Minibinder variants against large ribosomal subunit protein uL6

Target, uL6: MSRIAKAPISVPAGVEVTLKGQEITVKGKNGELTRTINNAVEVKVEENVITTLPREGVTDAWAQAGTARALINNMIVGTHEGYEKKLQLVGVGYRAAAKGKTLDLTLGFSHPVHFAVPEGITIETPSQTEVLVKGVDKQLVGQTAANIRAYRKPEPYKGKGVRYSDENVRRKEAKKK

Starting binder: DENAPLFYEVTADLDEDKGVYEANGYLDNEEGEFLAYLGEQDYKVEDYDSIEEAFDEMFDYLDAMFGQ

The predicted pose of the binder on its target:
């Protein structure tokens, strides 16, 4: 295991970053995101470089600084390049059709599933068995893909269900109470 | 049932273009039913000996963020 340095974030060309107090706004070719950064963290934006620093006298401020750095980096990547998750439908007769603001799924239930596409998300169906979830907000893209997958999670043996395209390995552990 | 056991589920795959293991976390009930999405963490392939180490890091992350 190597230790990741607290490296500054480079802002690519075409991305605009605005900081107002603890509120950071990132604009790129794919859209705009705004987030409030934890008060334990000081954010500095200088010449297309962003650094996150712990504020003095705040417990866990280094951990919070690392979390803020990751969040800001995700905002930059999302607004600049975008995020996507690809799902596959595995099973006889399973089908998907994107219809703008809805995704229609045939998953072997007595009725088709009509999934409402969240604001900020674009869903495409490159084929009847493939679903592409796209957006600028990494968390929202991940959440949307998870909600779709949850309609029919993959079976352990045959892999029938809705799965991530590269979903190779899965582990479960009990949550401590 | 507030006393029923809950489970973290982690799925991971290799994104060769980015050089990371992309790990997604979920909260499930004991029947394996999806309860909540807990987010994604990216683990650089160069920082770990195997995908199993990335799983261990993800479970540690989930315990730190969502545990008691």
């Amino acid at each position: 295991m190597s230790r990741i340095a607290k490296a500054p974030i480079s802002v690519p060309a075409g991305v605009e970053v605005t900081l107002k107090g603890q509120e950071i706004t990132v604009k790129g070719k794919n859209g705009e995101l705004t987030r409030t950064i934890n008060n334990a963290v000081e954010v500095k934006v200088e010449e297309n470089v962003i650094t996150t620093l712990p504020r003095e006298g705040v417990t866990d401020a280094w951990a919070q600084a690392g979390t803020a750095r990751a969040l800001i980096n995700n905002m930059i990547v999302g607004t600049h390049e975008g995020y996507e998750k690809k799902l596959q439908l595995v099973g006889v007769g399973y089908r998907a059709a994107a219809k703008g603001k809805t995704l229609d799924l045939t998953l072997g239930f007595s009725h088709p599933v009509h999934f409402a596409v969240p604001e900020g998300i674009t869903i495409e169906t490159p084929s009847q068995t493939e679903v592409l979830v796209k957006g600028v907000d990494k968390q929202l893209v991940g959440q949307t893909a998870a909600n779709i997958r949850a309609y029919r999670k993959p079976e352990p043996y045959k892999g029938k269900g809705v799965r991530y395209s590269d979903e190779n390995v899965r582990r479960k552990e009990a949550k401590k109470k | 049932d507030e006393n029923a056991p809950l489970f973290y589920e982690v799925t991971a795959d290799l994104d060769e273009d980015k050089g990371v293991y992309e790990a997604n976390g979920y909260l499930d009930n004991e029947e394996g039913e999806f309860l909540a999405y807990l987010g994604e963490q990216d683990y650089k392939v160069e920082d770990y000996d195997s995908i199993e180490e990335a799983f261990d890091e993800m479970f540690d992350y989930l315990d730190a963020m969502f545990g008691q």

The site comprised a helical face of uL6 (Lys138 to Ala150), nearby Lys85 and Lys153, and the C-terminal stretch from Tyr164 onward, which paired with the binder's first strand. Residues numbered up to 68 belonged to the binder, and all higher numbers below denote the target. All structures and binding effects described here were computed, not measured. Each mutant was built on and compared with the reference, meaning the best design up to that point.

1. The predicted interface for p.Glu40Asp/p.Phe55Gln was far better than that of the starting binder. On the third strand, Asp40 kept the salt bridge to target Lys85 and added one to Lys138. On the binder's helix, Phe55 had rested against target Val169, Arg170 and Arg171, whereas Gln55 touched Arg170 and hydrogen-bonded to the Asn168 backbone. The strand pairing also shifted, with binder Leu6 changing its backbone partner from Lys175 to Ala174. Neither substitution could be credited alone, and both entered the reference.

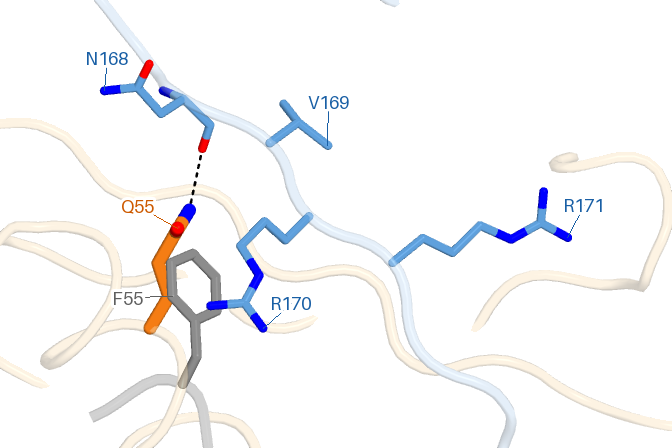
The p.Phe55Gln substitution, with the old side chain gray, the new one orange and target Asn168 to Arg171 blue. Dashes in these pictures mark polar contacts in a single prediction; only those that persist from model to model count as bonds in the text.

2. For p.Asp13Tyr, binding was expected to rise sharply. Asp13, on the first strand, had only grazed target Ser165, Asp166 and Glu167, while the tyrosine lay against Tyr164 and Glu167. Adding a broad ring and removing a negative charge beside two acidic residues probably outweighed the losses, which included binder Tyr26's hydrogen bond to Tyr164. This mutant became the reference.

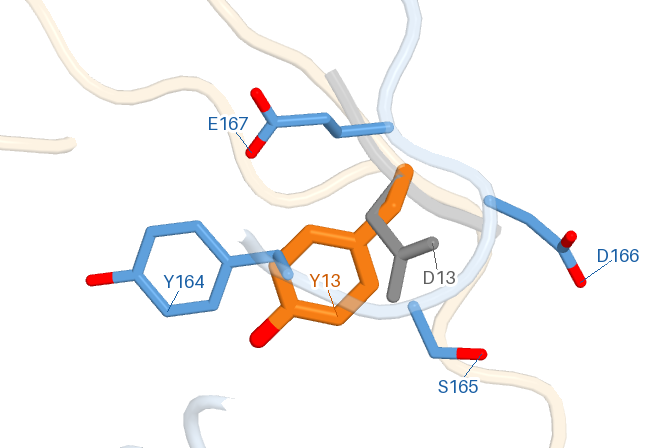
The p.Asp13Tyr substitution beside target Tyr164, Ser165, Asp166 and Glu167.

3. With p.Pro5Lys, the modelled binder held the target about as firmly as the reference did. Pro5, in the N-terminal loop, had leaned on target Glu173. The lysine scarcely reached that residue and formed no salt bridge despite its opposite charge. Proline was retained.

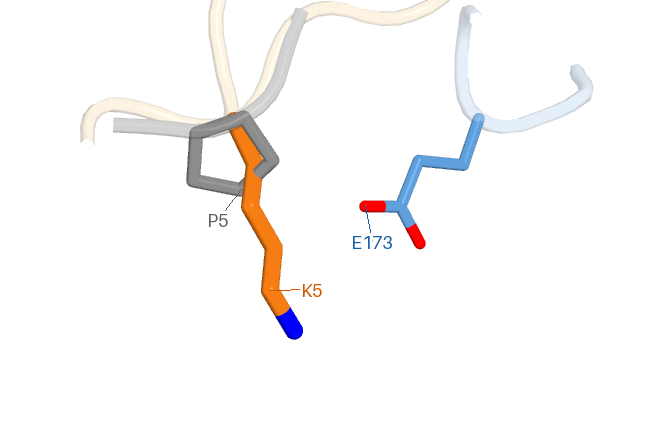
The p.Pro5Lys substitution with target Glu173.

4. Benchmarked against the reference, p.Asn3Asp ranked about equally for predicted binding. In the same loop, a marginal contact with target Lys176 became a hydrogen bond involving the backbone. A bond between two probably flexible chain ends may have been worth little, and the substitution was not kept.

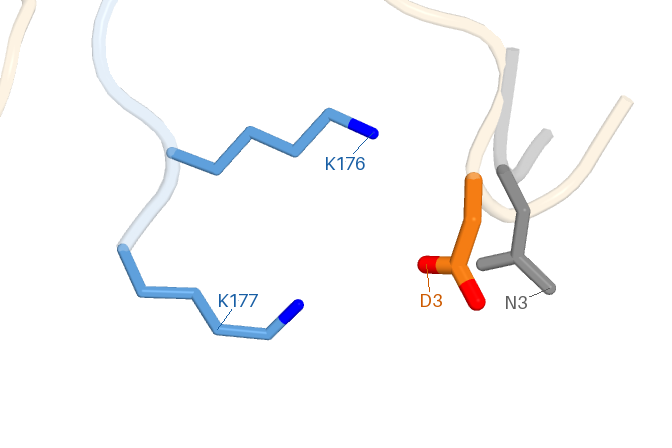
The p.Asn3Asp substitution near target Lys176 and Lys177.

5. After p.Tyr8Trp, the computed affinity was about the same. Both residues, on the first strand, made a backbone hydrogen bond to target Lys172 and touched Ala174. The larger ring found no new partner, and Tyr8 stayed.

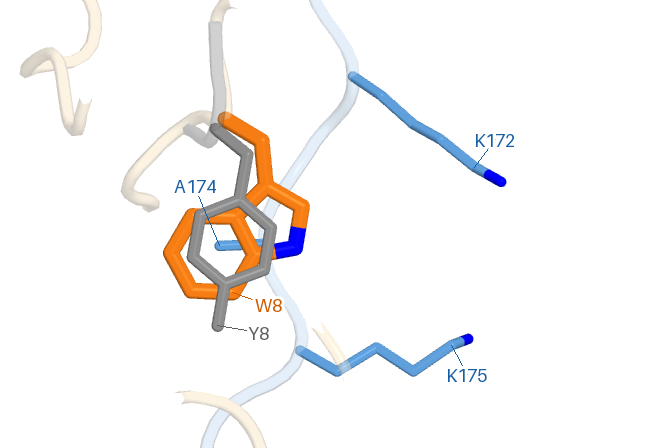
The p.Tyr8Trp substitution with target Lys172, Ala174 and Lys175.

6. The modelled interface for p.Ala12His/p.Glu52Lys was worse than that of the reference. His12 preserved the first strand's backbone bond to target Asn168. On the helix, Glu52's backbone hydrogen bond with target Arg170 gave way to a lysine close to that arginine. Repulsion was a plausible cause, although a cost from the histidine could not be excluded. Both were dropped.

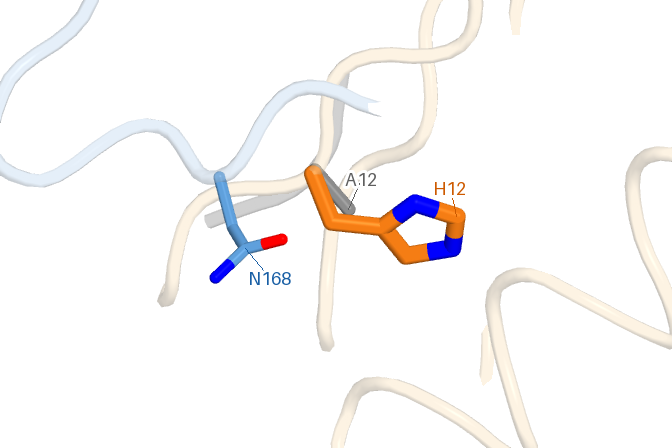
The p.Ala12His substitution beside target Asn168.

7. For p.Phe34Arg/p.Glu57Asp, binding was expected to fall steeply. Loop residue Phe34 had covered target Ala146 and Ala150, while Glu57 on the helix had no stable target contact. The mutant could not be placed reliably on the target, so its contacts were unknown. Arginine probably suited a nonpolar patch bordered by Arg149 and Lys153 poorly, but its effect was not isolated. The reference stood.

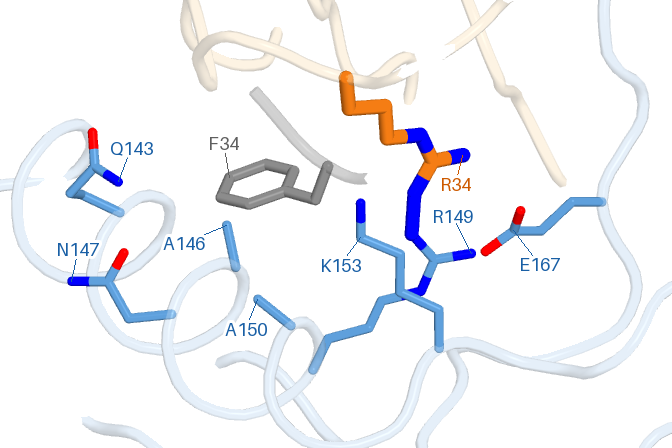
The p.Phe34Arg substitution with target residues including Ala146, Arg149, Ala150 and Lys153.

8. With p.Glu22Tyr, the binder was predicted to hold the target about as firmly. This second-strand position gave up its salt bridge to target Lys85, and the tyrosine made no lasting contact. The bridge may have been dispensable because binder Asp40 also paired with that lysine. Glu22 was retained.

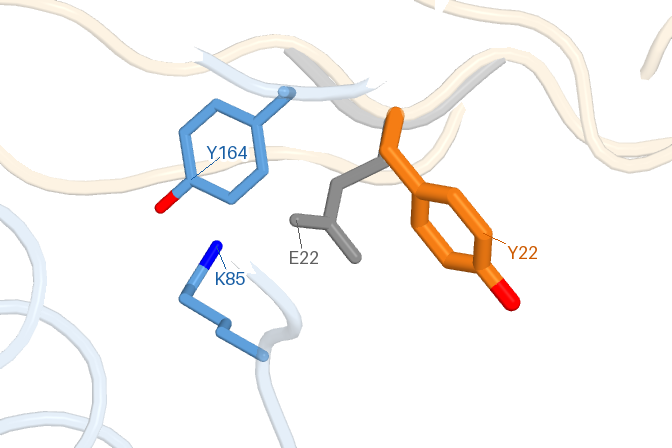
The p.Glu22Tyr substitution with target Lys85 and Tyr164.

9. Set against the reference, p.Phe34Asn/p.Phe59Gln ranked lower for predicted binding. Asn34 left target Ala146 and Ala150 and touched Lys153 instead. On the helix, Phe59 had spanned target Arg170, Arg171 and Lys172, but Gln59 reached only Lys172. The loss of aromatic packing at either position could have been responsible, and neither substitution was kept.

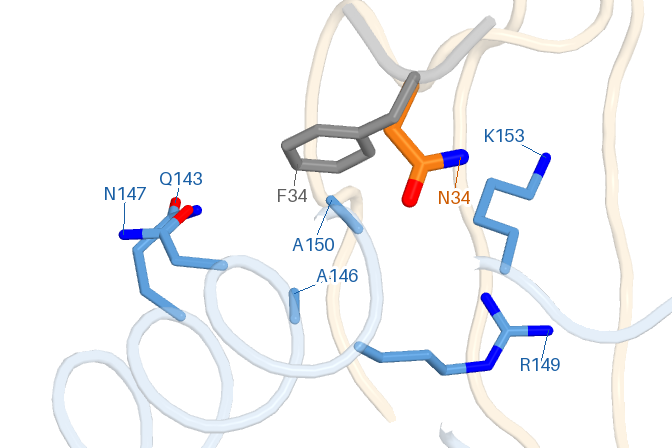
The p.Phe34Asn substitution with target residues including Ala146, Ala150 and Lys153.

10. After p.Ala4Thr, the predicted affinity was essentially unchanged. Ala4, in the N-terminal loop, had only brushed target Lys176, and threonine found no consistent partner. There appeared to be little at stake here, and the reference stayed as it was.

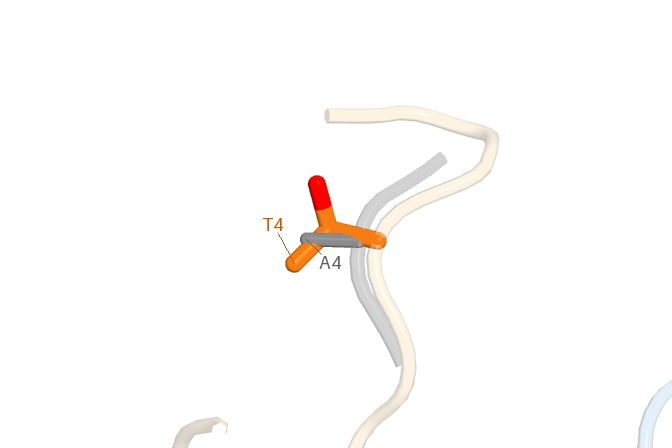
The p.Ala4Thr substitution, with no target residue near enough to be drawn.

11. The computed interface for p.Gln55Val was far worse than that of the reference. Gln55 had hydrogen-bonded to target Asn168 and lain against both it and Arg170, whereas valine touched Val169 and Arg171. Binder Leu6 also returned from Ala174 to its starting partner, Lys175. The short, branched side chain seemed unable to support the shifted strand pairing, and Gln55 remained.

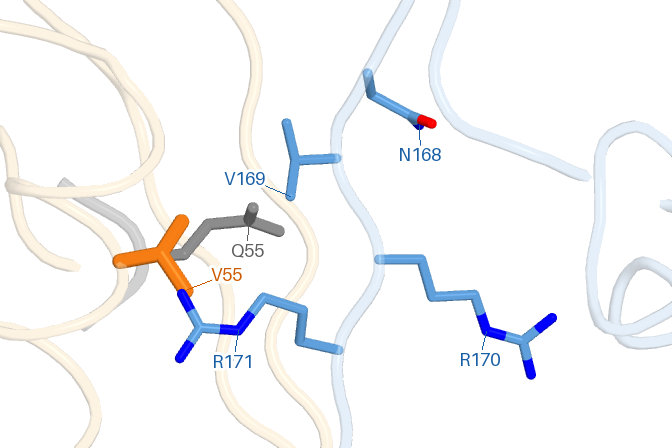
The p.Gln55Val substitution beside target Asn168 to Arg171.

12. For p.Asp40Ser, binding was expected to fall. Aspartate had formed salt bridges to target Lys85 and Lys138, and the small, neutral serine hardly reached either. This single substitution suggested that a negative charge between the two lysines was useful. Asp40 was retained.

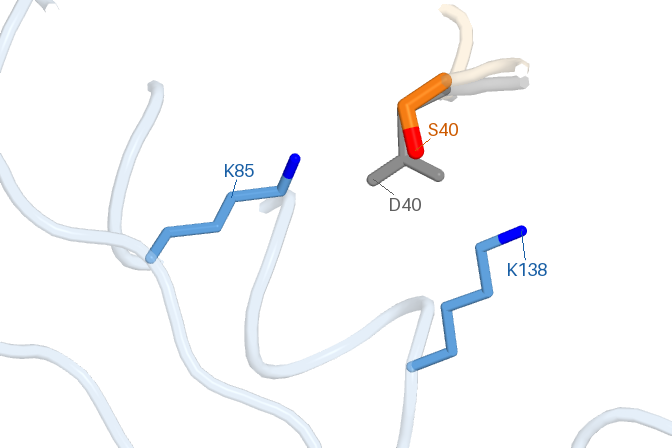
The p.Asp40Ser substitution with target Lys85 and Lys138.

13. With p.Thr11Arg, the modelled binder held the target far less firmly. Thr11, on the first strand, had sat against target Glu167 and Val169. Arginine kept those contacts, reached Pro154 and formed a salt bridge to Glu167, but it also pressed against Arg149. Crowding and like-charge repulsion probably cost more than the added contacts returned. The substitution was discarded.

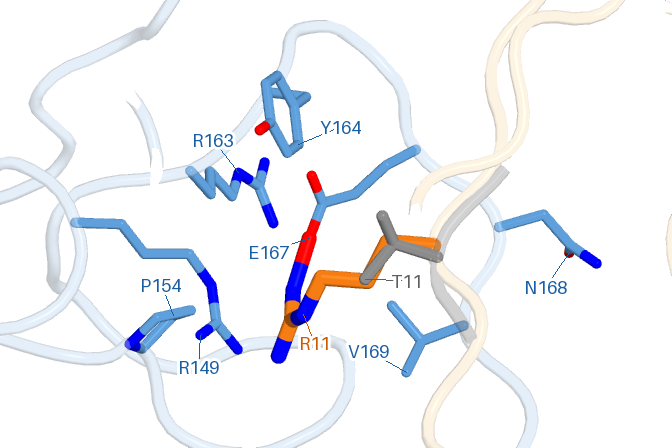
The p.Thr11Arg substitution with target residues including Arg149, Pro154, Glu167 and Val169.

14. Compared with the reference, p.Gln55Ser/p.Asp56Gln ranked far lower for predicted binding. Ser55 lost the hydrogen bonds to target Asn168 and only skimmed Arg170, while Gln56 replaced a salt bridge to Arg170 with a hydrogen bond. Binder Asp28 also lost its bridge to Arg171. Both substitutions plausibly loosened the helix's hold on the target strand, in unknown proportions, and neither was carried forward.

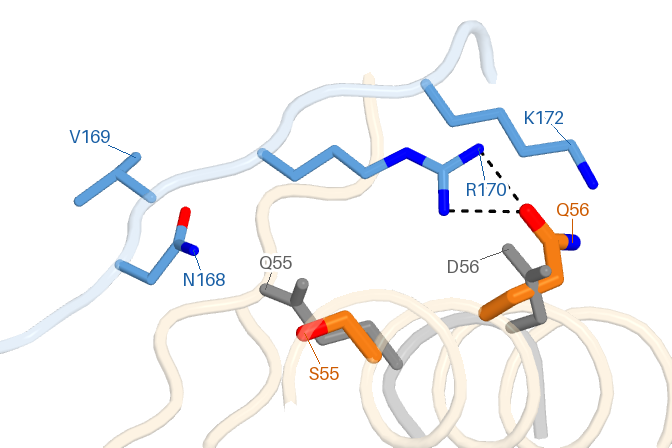
The p.Gln55Ser/p.Asp56Gln substitutions with target Asn168, Val169, Arg170 and Lys172.

15. After p.Tyr37Arg, the computed affinity was much lower. Tyr37, on the third strand, had lain along target Gln139, Gly142, Gln143 and Ala146. Arginine still touched the last three and hydrogen-bonded to Gln139, so the contacts alone did not explain the drop. A flexible cation may have been a poor replacement for a flat ring on this helical surface. Tyr37 stayed.

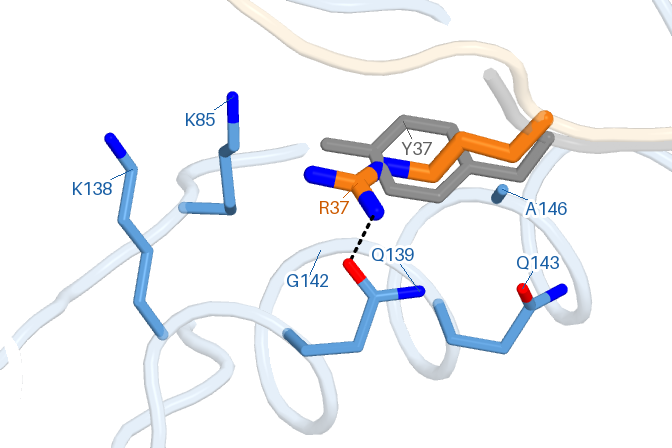
The p.Tyr37Arg substitution with target residues including Gln139, Gly142, Gln143 and Ala146.

16. The predicted interface for p.Asp28Gly/p.Asp40Thr was worse than that of the reference. On the second strand, Gly28 gave up salt bridges to target Lys153 and Arg171. Thr40 offered hydrogen bonds to Lys85 and Lys138 in place of salt bridges. Weaker charge pairing fitted the result for p.Asp40Ser, although the share of each substitution was unresolved. Both aspartates were retained.

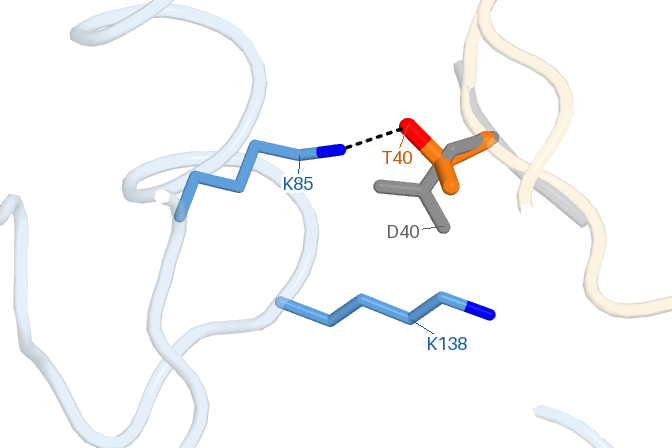
The p.Asp40Thr substitution with target Lys85 and Lys138.

17. For p.Thr11Ser/p.Gln55Phe, binding was expected to hold roughly steady. Ser11 traded packing against target Glu167 and Val169 for a hydrogen bond to Glu167. Phe55 lost glutamine's hydrogen bonds but still contacted Asn168 and Arg170, and the salt bridge to Arg170 passed from binder Asp56 to Glu52. Reach may therefore have mattered more than hydrogen bonding at position 55, unless the serine offset a loss. The reference was unchanged.

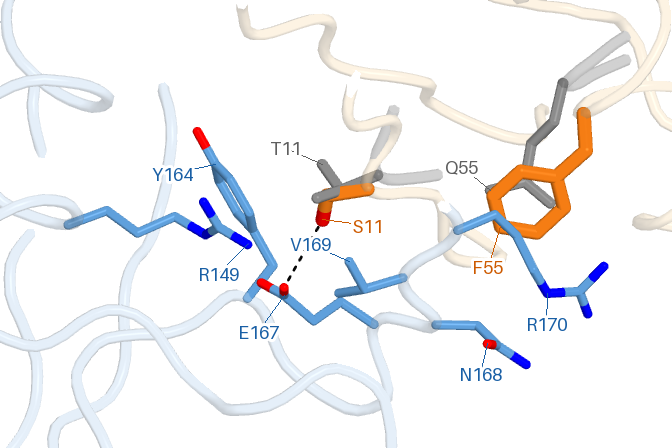
The p.Thr11Ser/p.Gln55Phe substitutions with target residues including Glu167, Asn168, Val169 and Arg170.

18. With p.Tyr37Ser, the binder was predicted to hold the target much less firmly. Serine kept contact with target Gln143 but lost Gln139, Gly142 and Ala146. Together with p.Tyr37Arg, this suggested that the ring's broad cover of the helix was important. The substitution was not kept.

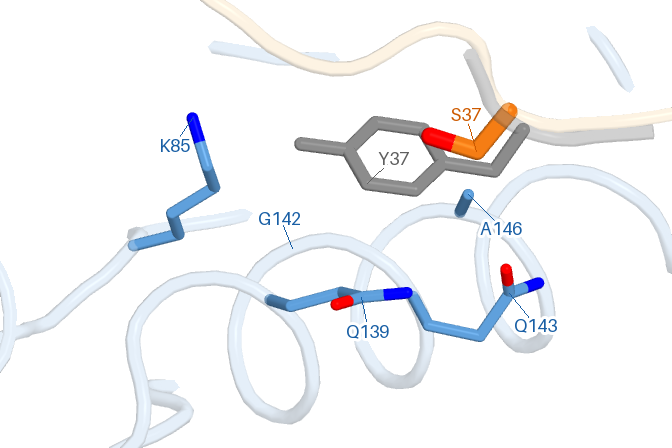
The p.Tyr37Ser substitution with target Lys85, Gln139, Gly142, Gln143 and Ala146.

The best design overall was mutant 2, which carried p.Asp13Tyr/p.Glu40Asp/p.Phe55Gln. It ranked far above the starting binder for predicted binding, and its interface was modelled with confidence.

Final binder: DENAPLFYEVTAYLDEDKGVYEANGYLDNEEGEFLAYLGDQDYKVEDYDSIEEAQDEMFDYLDAMFGQ

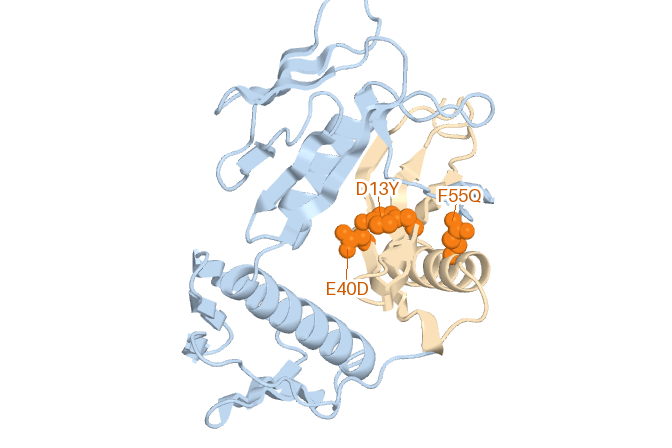
The whole final complex, with the target pale blue, the binder pale orange and the side chains that differ from the start as orange spheres.

Taken together, the predictions favored a binder whose residues 6, 8, 10 and 12 paired through their backbones with target Ala174, Lys172, Arg170 and Asn168. Around that strand they favored aromatic side chains, most clearly Tyr13 against target Tyr164 and Glu167, and Tyr37 on the helix around Gly142. Phe34 over Ala146 and Ala150, and Phe59 along Arg170 to Lys172, also appeared useful, though they were changed only in double mutants.

The predictions also favored acidic residues facing the target's basic ones: Asp40 between Lys85 and Lys138 and, less certainly, Asp28, Glu52 and Asp56. Position 55 did best with a side chain that reached both Asn168 and Arg170, either glutamine or, alongside Ser11, phenylalanine. Position 11 suited a small residue. The changes to avoid were positive charges close to target Arg149 or Arg170, short side chains at 55, neutral ones at 40, and loss of the ring at 37. The substitutions tried at binder positions 3, 4, 5, 8 and 22 made little predicted difference.